Scientist: The target is a DUF2753 family protein from Vibrio parahaemolyticus: MISEWEKHTLLADTALQLDDPVRSILHYQQALSLSEDISECVEIEADERLLISVISCHNLAQFWRWAGDTEYELKYLQLASEKVLTLIPQCPNQNCASFIDSIGWCTKTP

The starting binder is a nanobody: QVQLQESGGGLVQAGGSLRLSCAASGSIDSLNPAGWYRQAPGKQREFVAISFLDIESAAGSVKGRFTISRDNAKNTVYLQMNSLEPEDTAVYYCNVVKGDDSYWGQGTQVTVSA

Where do they meet?

Colleague: At a largely helical site spanning target residues Asp19 to Gln29 and Phe63 to Tyr72. Numbering is sequential along each chain, without an antibody scheme. All structures and binding effects here are computed, not measured.

Scientist: What does G35V/S57N do?

Colleague: It gives a large predicted loss, with no reliable pose. In the starting binder, CDR1 Gly35 grazes target Val22, while CDR2 Ser57 rests on target Trp64 and hydrogen-bonds to Asp69. Either larger side chain might crowd the interface.

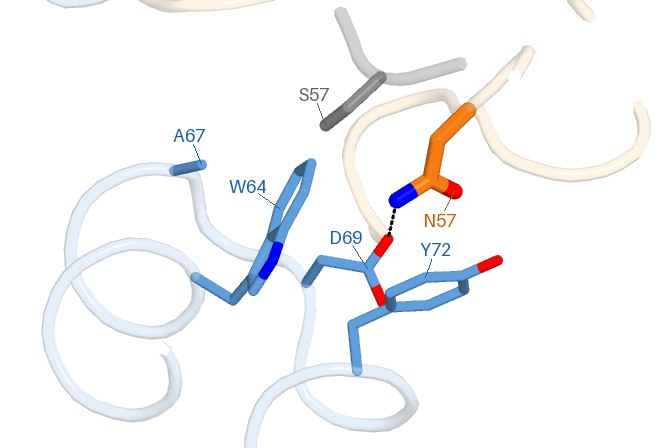
S57N near target Trp64 and Asp69, with the old side chain gray, the new one orange and target residues blue. Throughout, dashed lines are the polar contacts of just the one model drawn; only those that persist from model to model count as bonds in the text.

Scientist: And I55Y/N95K/V97W?

Colleague: The modelled interaction gets far weaker, and the placement is uncertain. Binder Ile55 normally meets target Trp64 and Tyr72, Asn95 skims Asp20 and Val22, and Val97 touches Val22, Arg23 and Leu26. All three grow, so no single cause stands out.

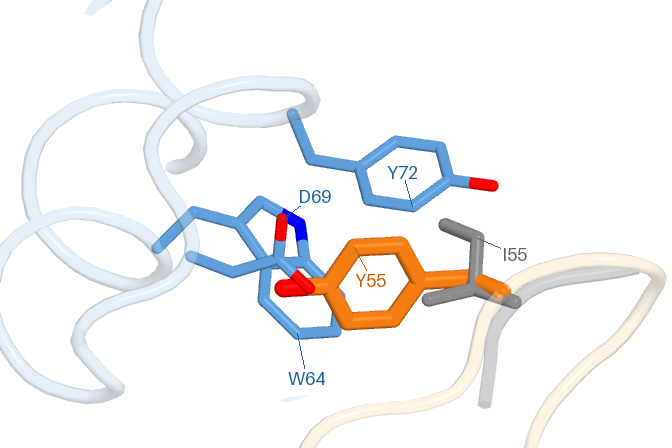
I55Y laid onto the earlier pose, near target Trp64 and Tyr72.

Scientist: What about P33A in CDR1?

Colleague: That is a predicted gain and becomes the baseline. Binder Ala33 keeps proline's contacts with target Val22 and Leu26 but gives up Ile25. Perhaps a smaller residue or freer backbone settles better against this hydrophobic patch.

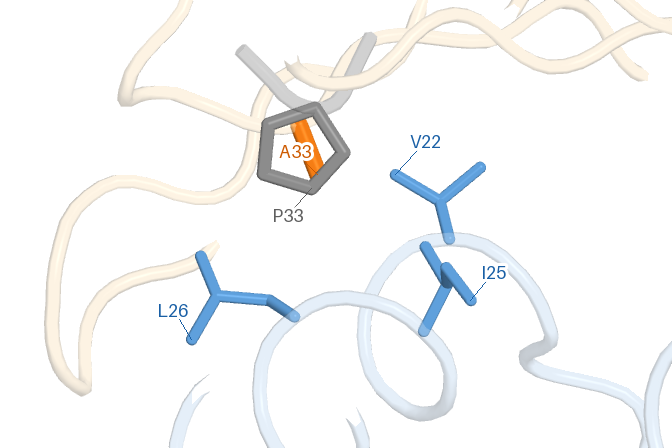
P33A beside target Val22, Ile25 and Leu26.

Scientist: How does A33L/D54V fare?

Colleague: It is much less likely to bind, by the model, and finds no dependable pose. Leucine may overfill the binder's Ala33 site against target Val22 and Leu26. However, CDR2 also loses the charge of Asp54, which brushes target Tyr72.

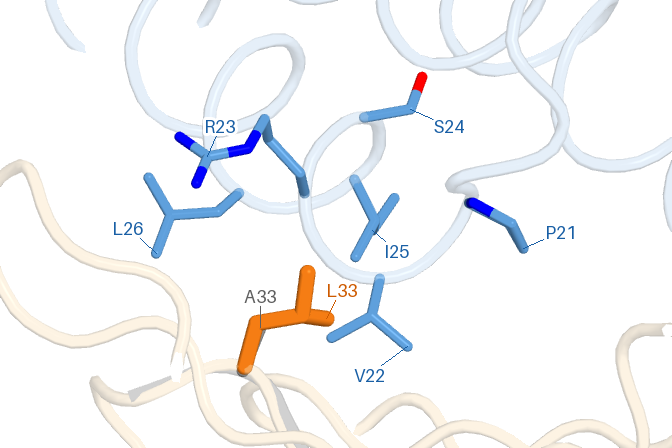
A33L laid onto the earlier pose, near target Val22, Ile25 and Leu26.

Scientist: And K98E in CDR3?

Colleague: It is expected to reduce affinity. Neither residue steadily touches the target, so the charge reversal may act indirectly. Binder Gly99 gains a backbone hydrogen bond to target Arg23, while Ala33 loses contact with target Val22.

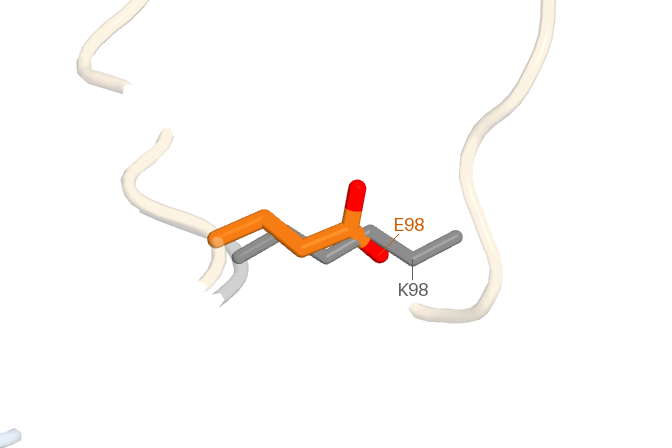
K98E, with no target residue close enough to be drawn.

Scientist: What happens with S102P?

Colleague: The modelled interaction gets weaker. Binder Pro102 rests against target Arg23, which serine only skims, and binder Asp100 gains a hydrogen bond to target His27. These added contacts don't explain the loss; proline may constrain CDR3 unfavorably.

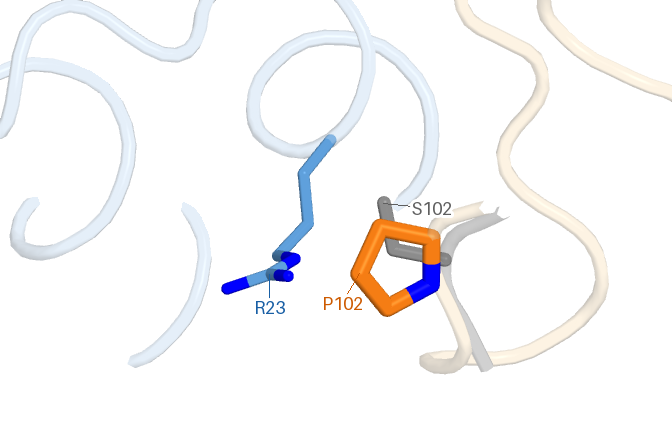
S102P beside target Arg23.

Scientist: What about G35R/D101V?

Colleague: A large predicted loss, without a trustworthy pose. Arginine probably lacks room where binder Gly35 approaches target Val22. The design also removes binder Asp101, an acid at the fringe of target Arg23, so the cause is unresolved.

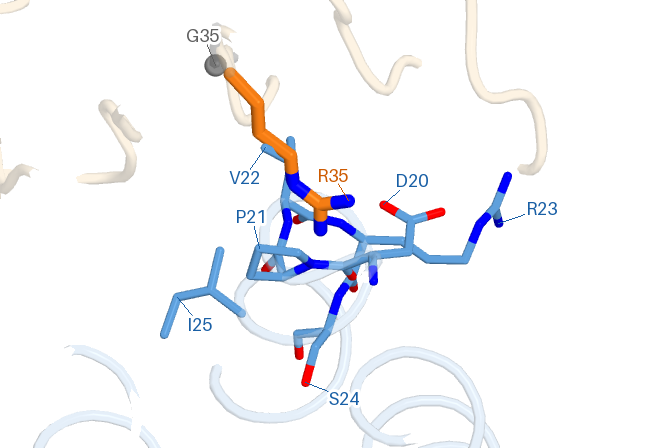
G35R laid onto the earlier pose, near target Asp20, Val22 and Arg23.

Scientist: And N95R?

Colleague: It is less likely to bind, by the model. Replacing asparagine's glancing contacts, binder Arg95 forms a salt bridge with target Asp20 and leans on Val22, while binder Ser102 hydrogen-bonds to target Arg23. But Arg95 also approaches that positive arginine, and repulsion may outweigh the additions.

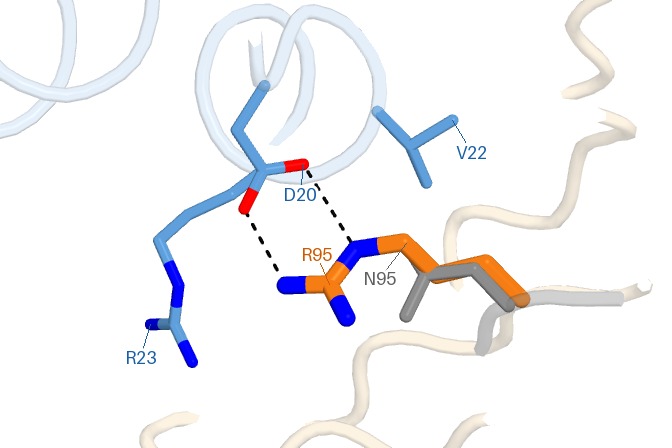
N95R near target Asp20, Val22 and Arg23.

Scientist: What does A33D do?

Colleague: It is expected to reduce affinity sharply, and no convincing pose emerges. Binder alanine's methyl group sits against target Val22 and Leu26, where a carboxylate would probably shed water without finding a polar partner.

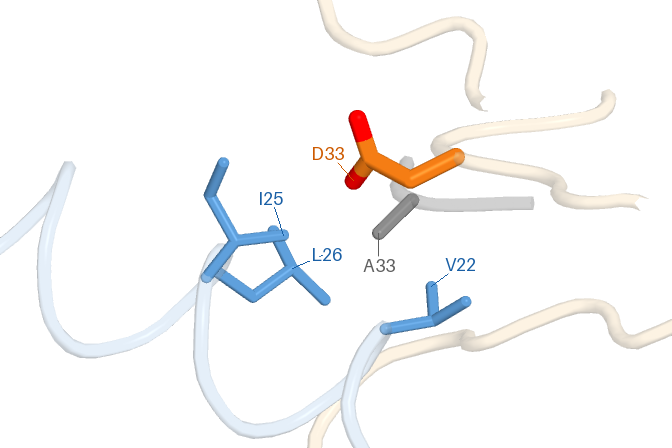
A33D near target Val22, Ile25 and Leu26.

Scientist: How about A33P/E56G/D100S?

Colleague: That gives a predicted loss. Binder Pro33 regains target Ile25, Ser100 keeps the backbone bond to target Arg23, and position 56 shifts its light touch from target Tyr72 to Asp69. Meanwhile, binder Phe52 loses target Leu26, and binder Lys63 loses its salt bridge with Asp69. The result fits the earlier preference for alanine without isolating it.

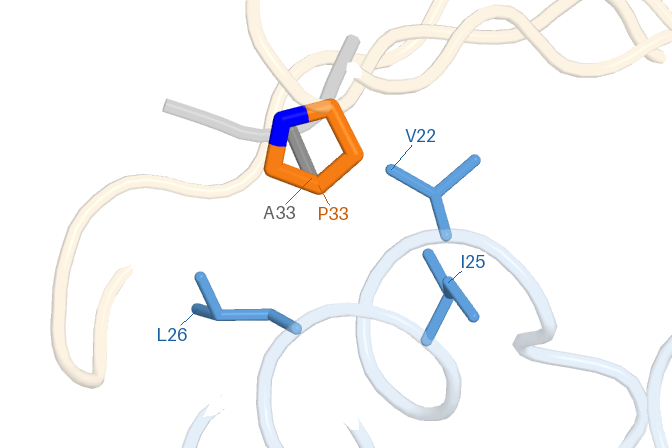
A33P beside target Val22, Ile25 and Leu26.

Scientist: And N95S?

Colleague: The modelled interaction weakens. Binder Ser95 no longer steadily reaches target Asp20 or Val22, although binder Ser57 gains contact with target Asp69 and Ser102 bonds to target Arg23. With arginine also disfavored, asparagine may offer a suitable size without charge.

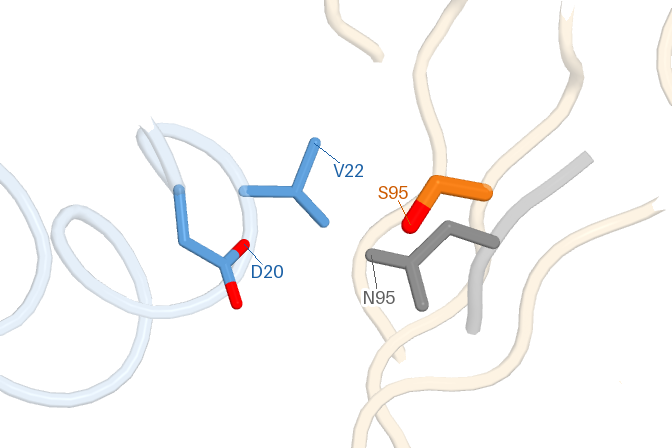
N95S near target Asp20 and Val22.

Scientist: What comes of A33Y/S102Q?

Colleague: A large predicted loss, with the pose unresolved. Tyrosine may be too bulky where binder Ala33 meets target Val22 and Leu26, though replacing binder Ser102 near target Arg23 could contribute.

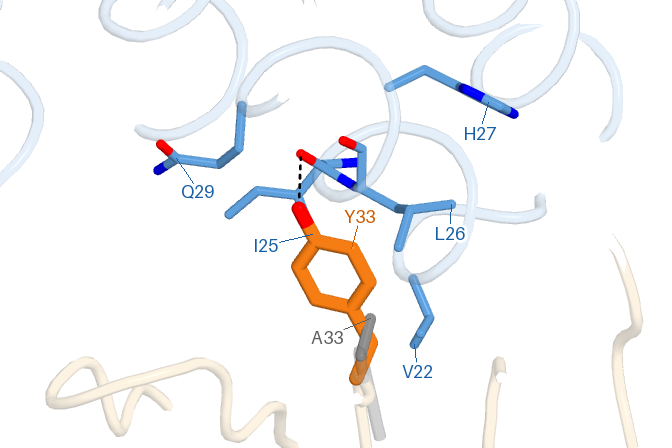
A33Y near target Val22, Ile25 and Leu26.

Scientist: And I50L/D100T?

Colleague: This design is expected to enhance affinity and becomes the baseline. In CDR2, Leu50 keeps target Ile25 but trades Val22 and Trp64 for Pro21 and Phe63, perhaps a better fit for its branching. Binder Thr100 preserves the backbone bond to target Arg23, while framework Phe47 loses target Trp66. Neither substitution is tested alone.

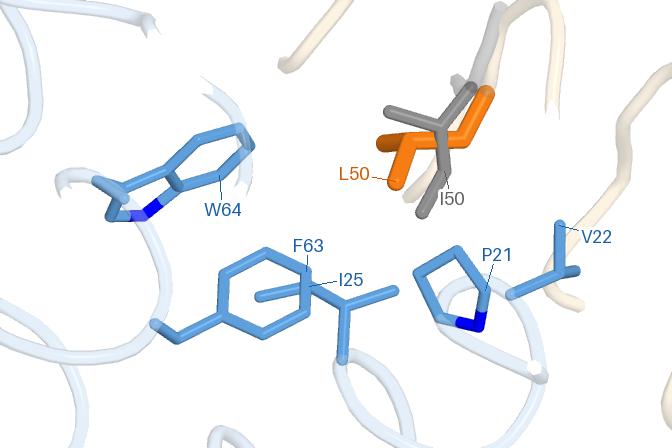
I50L among target Pro21, Val22, Ile25, Phe63 and Trp64.

Scientist: What about L50I/D54I?

Colleague: It is far less likely to bind, by the model, and lacks a reliable pose. The binder gives up the leucine touching target Pro21, Ile25 and Phe63. Since earlier baselines accommodate Ile50, suspicion falls more on replacing Asp54, near target Tyr72, with a hydrophobic residue.

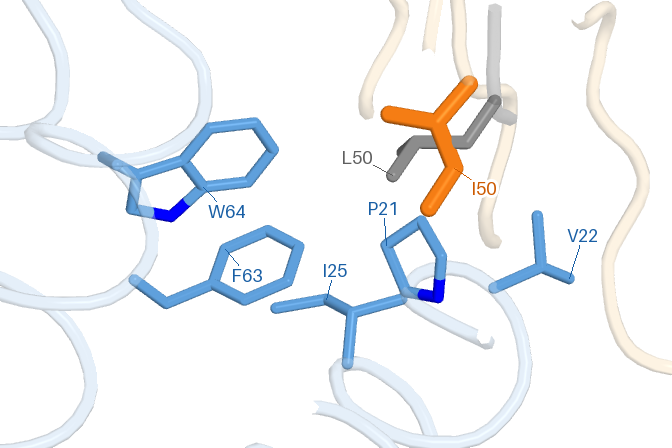
L50I near target Pro21, Ile25 and Phe63.

Scientist: How does V97I/T100D compare?

Colleague: Predicted affinity is essentially unchanged, so the baseline stays. Binder Ile97 touches target Val22, Arg23 and Leu26 just as valine does. Binder Asp100 retains the bond to Arg23, plausibly because it uses the backbone.

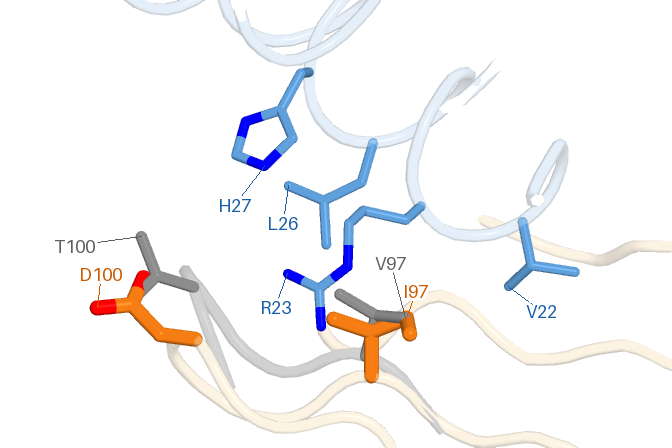
V97I/T100D near target Val22, Arg23, Leu26 and His27.

Scientist: And F52V/V97M?

Colleague: The modelled interaction gets much weaker. Binder Val52 keeps target Ile25 and Leu26 but exchanges Gln29 for Val22, while Met97 keeps valine's partners. Binder Phe47 regains target Trp66, but Ala33 loses target Val22 and Tyr37 loses its hydrogen bond to target Asp20. A shorter side chain and a longer one may together shift the fit.

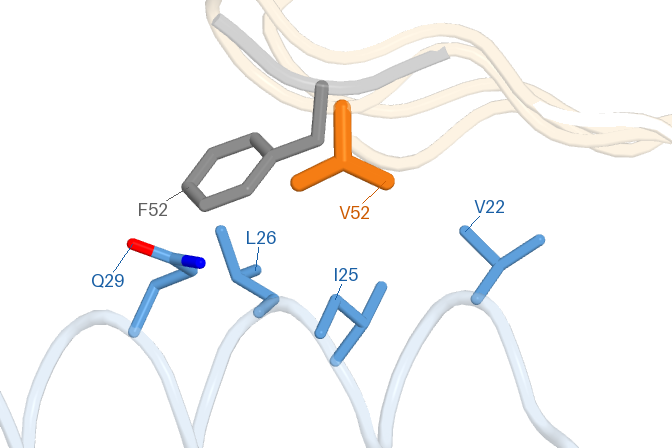
F52V near target Val22, Ile25, Leu26 and Gln29.

Scientist: What does D54L/S57L/V97T do?

Colleague: It brings a large predicted loss and no credible pose. Binder Leu57 lacks serine's hydroxyl for bonding to target Asp69, Thr97 brings polarity toward target Val22 and Leu26, and Asp54 near target Tyr72 again turns hydrophobic. Any could contribute.

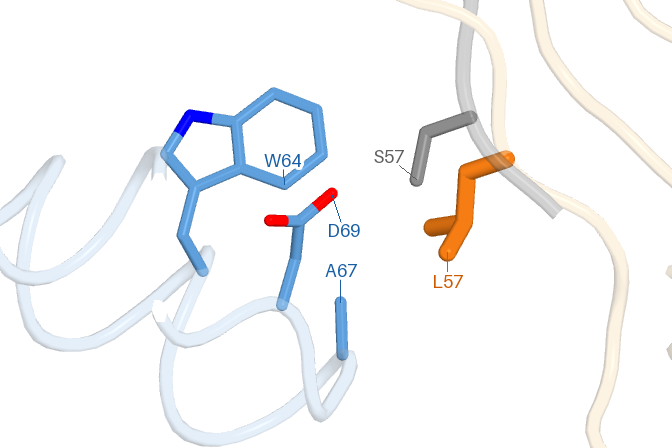
S57L near target Trp64, Ala67 and Asp69.

Scientist: And S102R?

Colleague: It is expected to reduce affinity greatly. Unlike the marginal serine, binder Arg102 presses against target Asp20 and Arg23, forming a salt bridge with the former. As at binder position 95, repulsion from Arg23 may cost more than that bridge provides.

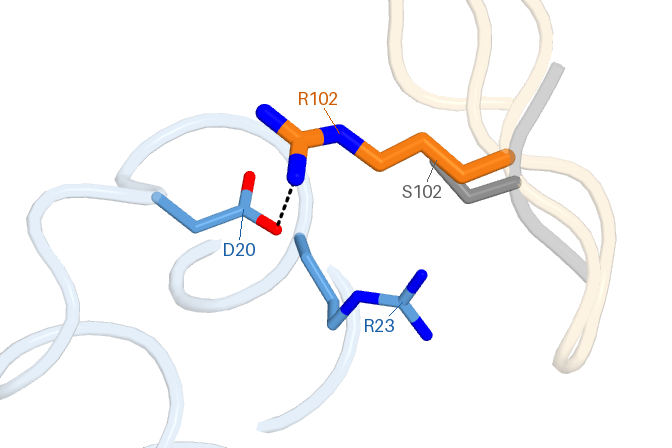
S102R near target Asp20 and Arg23.

Scientist: What about A34V/F52L/D101P?

Colleague: A predicted gain, making this the baseline. Binder Leu52 keeps phenylalanine's contacts with target Ile25, Leu26 and Gln29, and Val34, like alanine, only grazes target Val22. Binder Pro101 now brushes target Arg23, and Gly99 gains a backbone hydrogen bond to it. Proline might shape CDR3 helpfully, but the three effects cannot be separated.

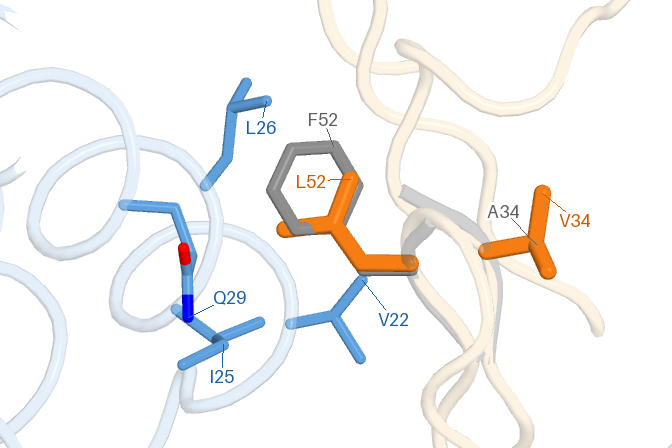
F52L/A34V near target Val22, Ile25, Leu26 and Gln29.

Scientist: Which design is best overall?

Colleague: That one, carrying P33A/A34V/I50L/F52L/D100T/D101P, with a confidently modelled interface and a large predicted gain over the start: QVQLQESGGGLVQAGGSLRLSCAASGSIDSLNAVGWYRQAPGKQREFVALSLLDIESAAGSVKGRFTISRDNAKNTVYLQMNSLEPEDTAVYYCNVVKGTPSYWGQGTQVTVSA

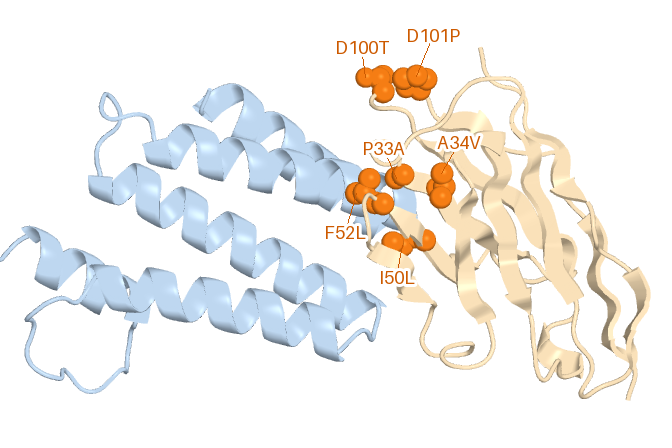
The final complex, with the target pale blue, the binder pale orange and side chains that differ from the start as orange spheres.

Scientist: So what does this target want from a binder?

Colleague: The predictions favor closely fitted hydrophobic side chains over target Pro21, Val22, Ile25 and Leu26. On the binder, that means a small alanine at 33, leucines at 50 and 52, and valine or isoleucine at 97, supported by framework Tyr37 and Phe47. Binder Ile55 covers target Trp64 and Tyr72.

Polar contacts border this patch. Binder Tyr37 bonds to target Asp20 and the Val22 backbone, Ser57 and Lys63 engage target Asp69, and the backbones of Gly99 and Thr100 hold target Arg23.

The predictions also favor keeping binder Asn95, Lys98 and Ser102. They argue against aspartate at 33, and against arginine at 95 or 102, where reaching target Asp20 means approaching Arg23. More tentatively, because the evidence comes from combined substitutions, avoid bulk at binder positions 33 and 35 and hydrophobic replacements for Asp54.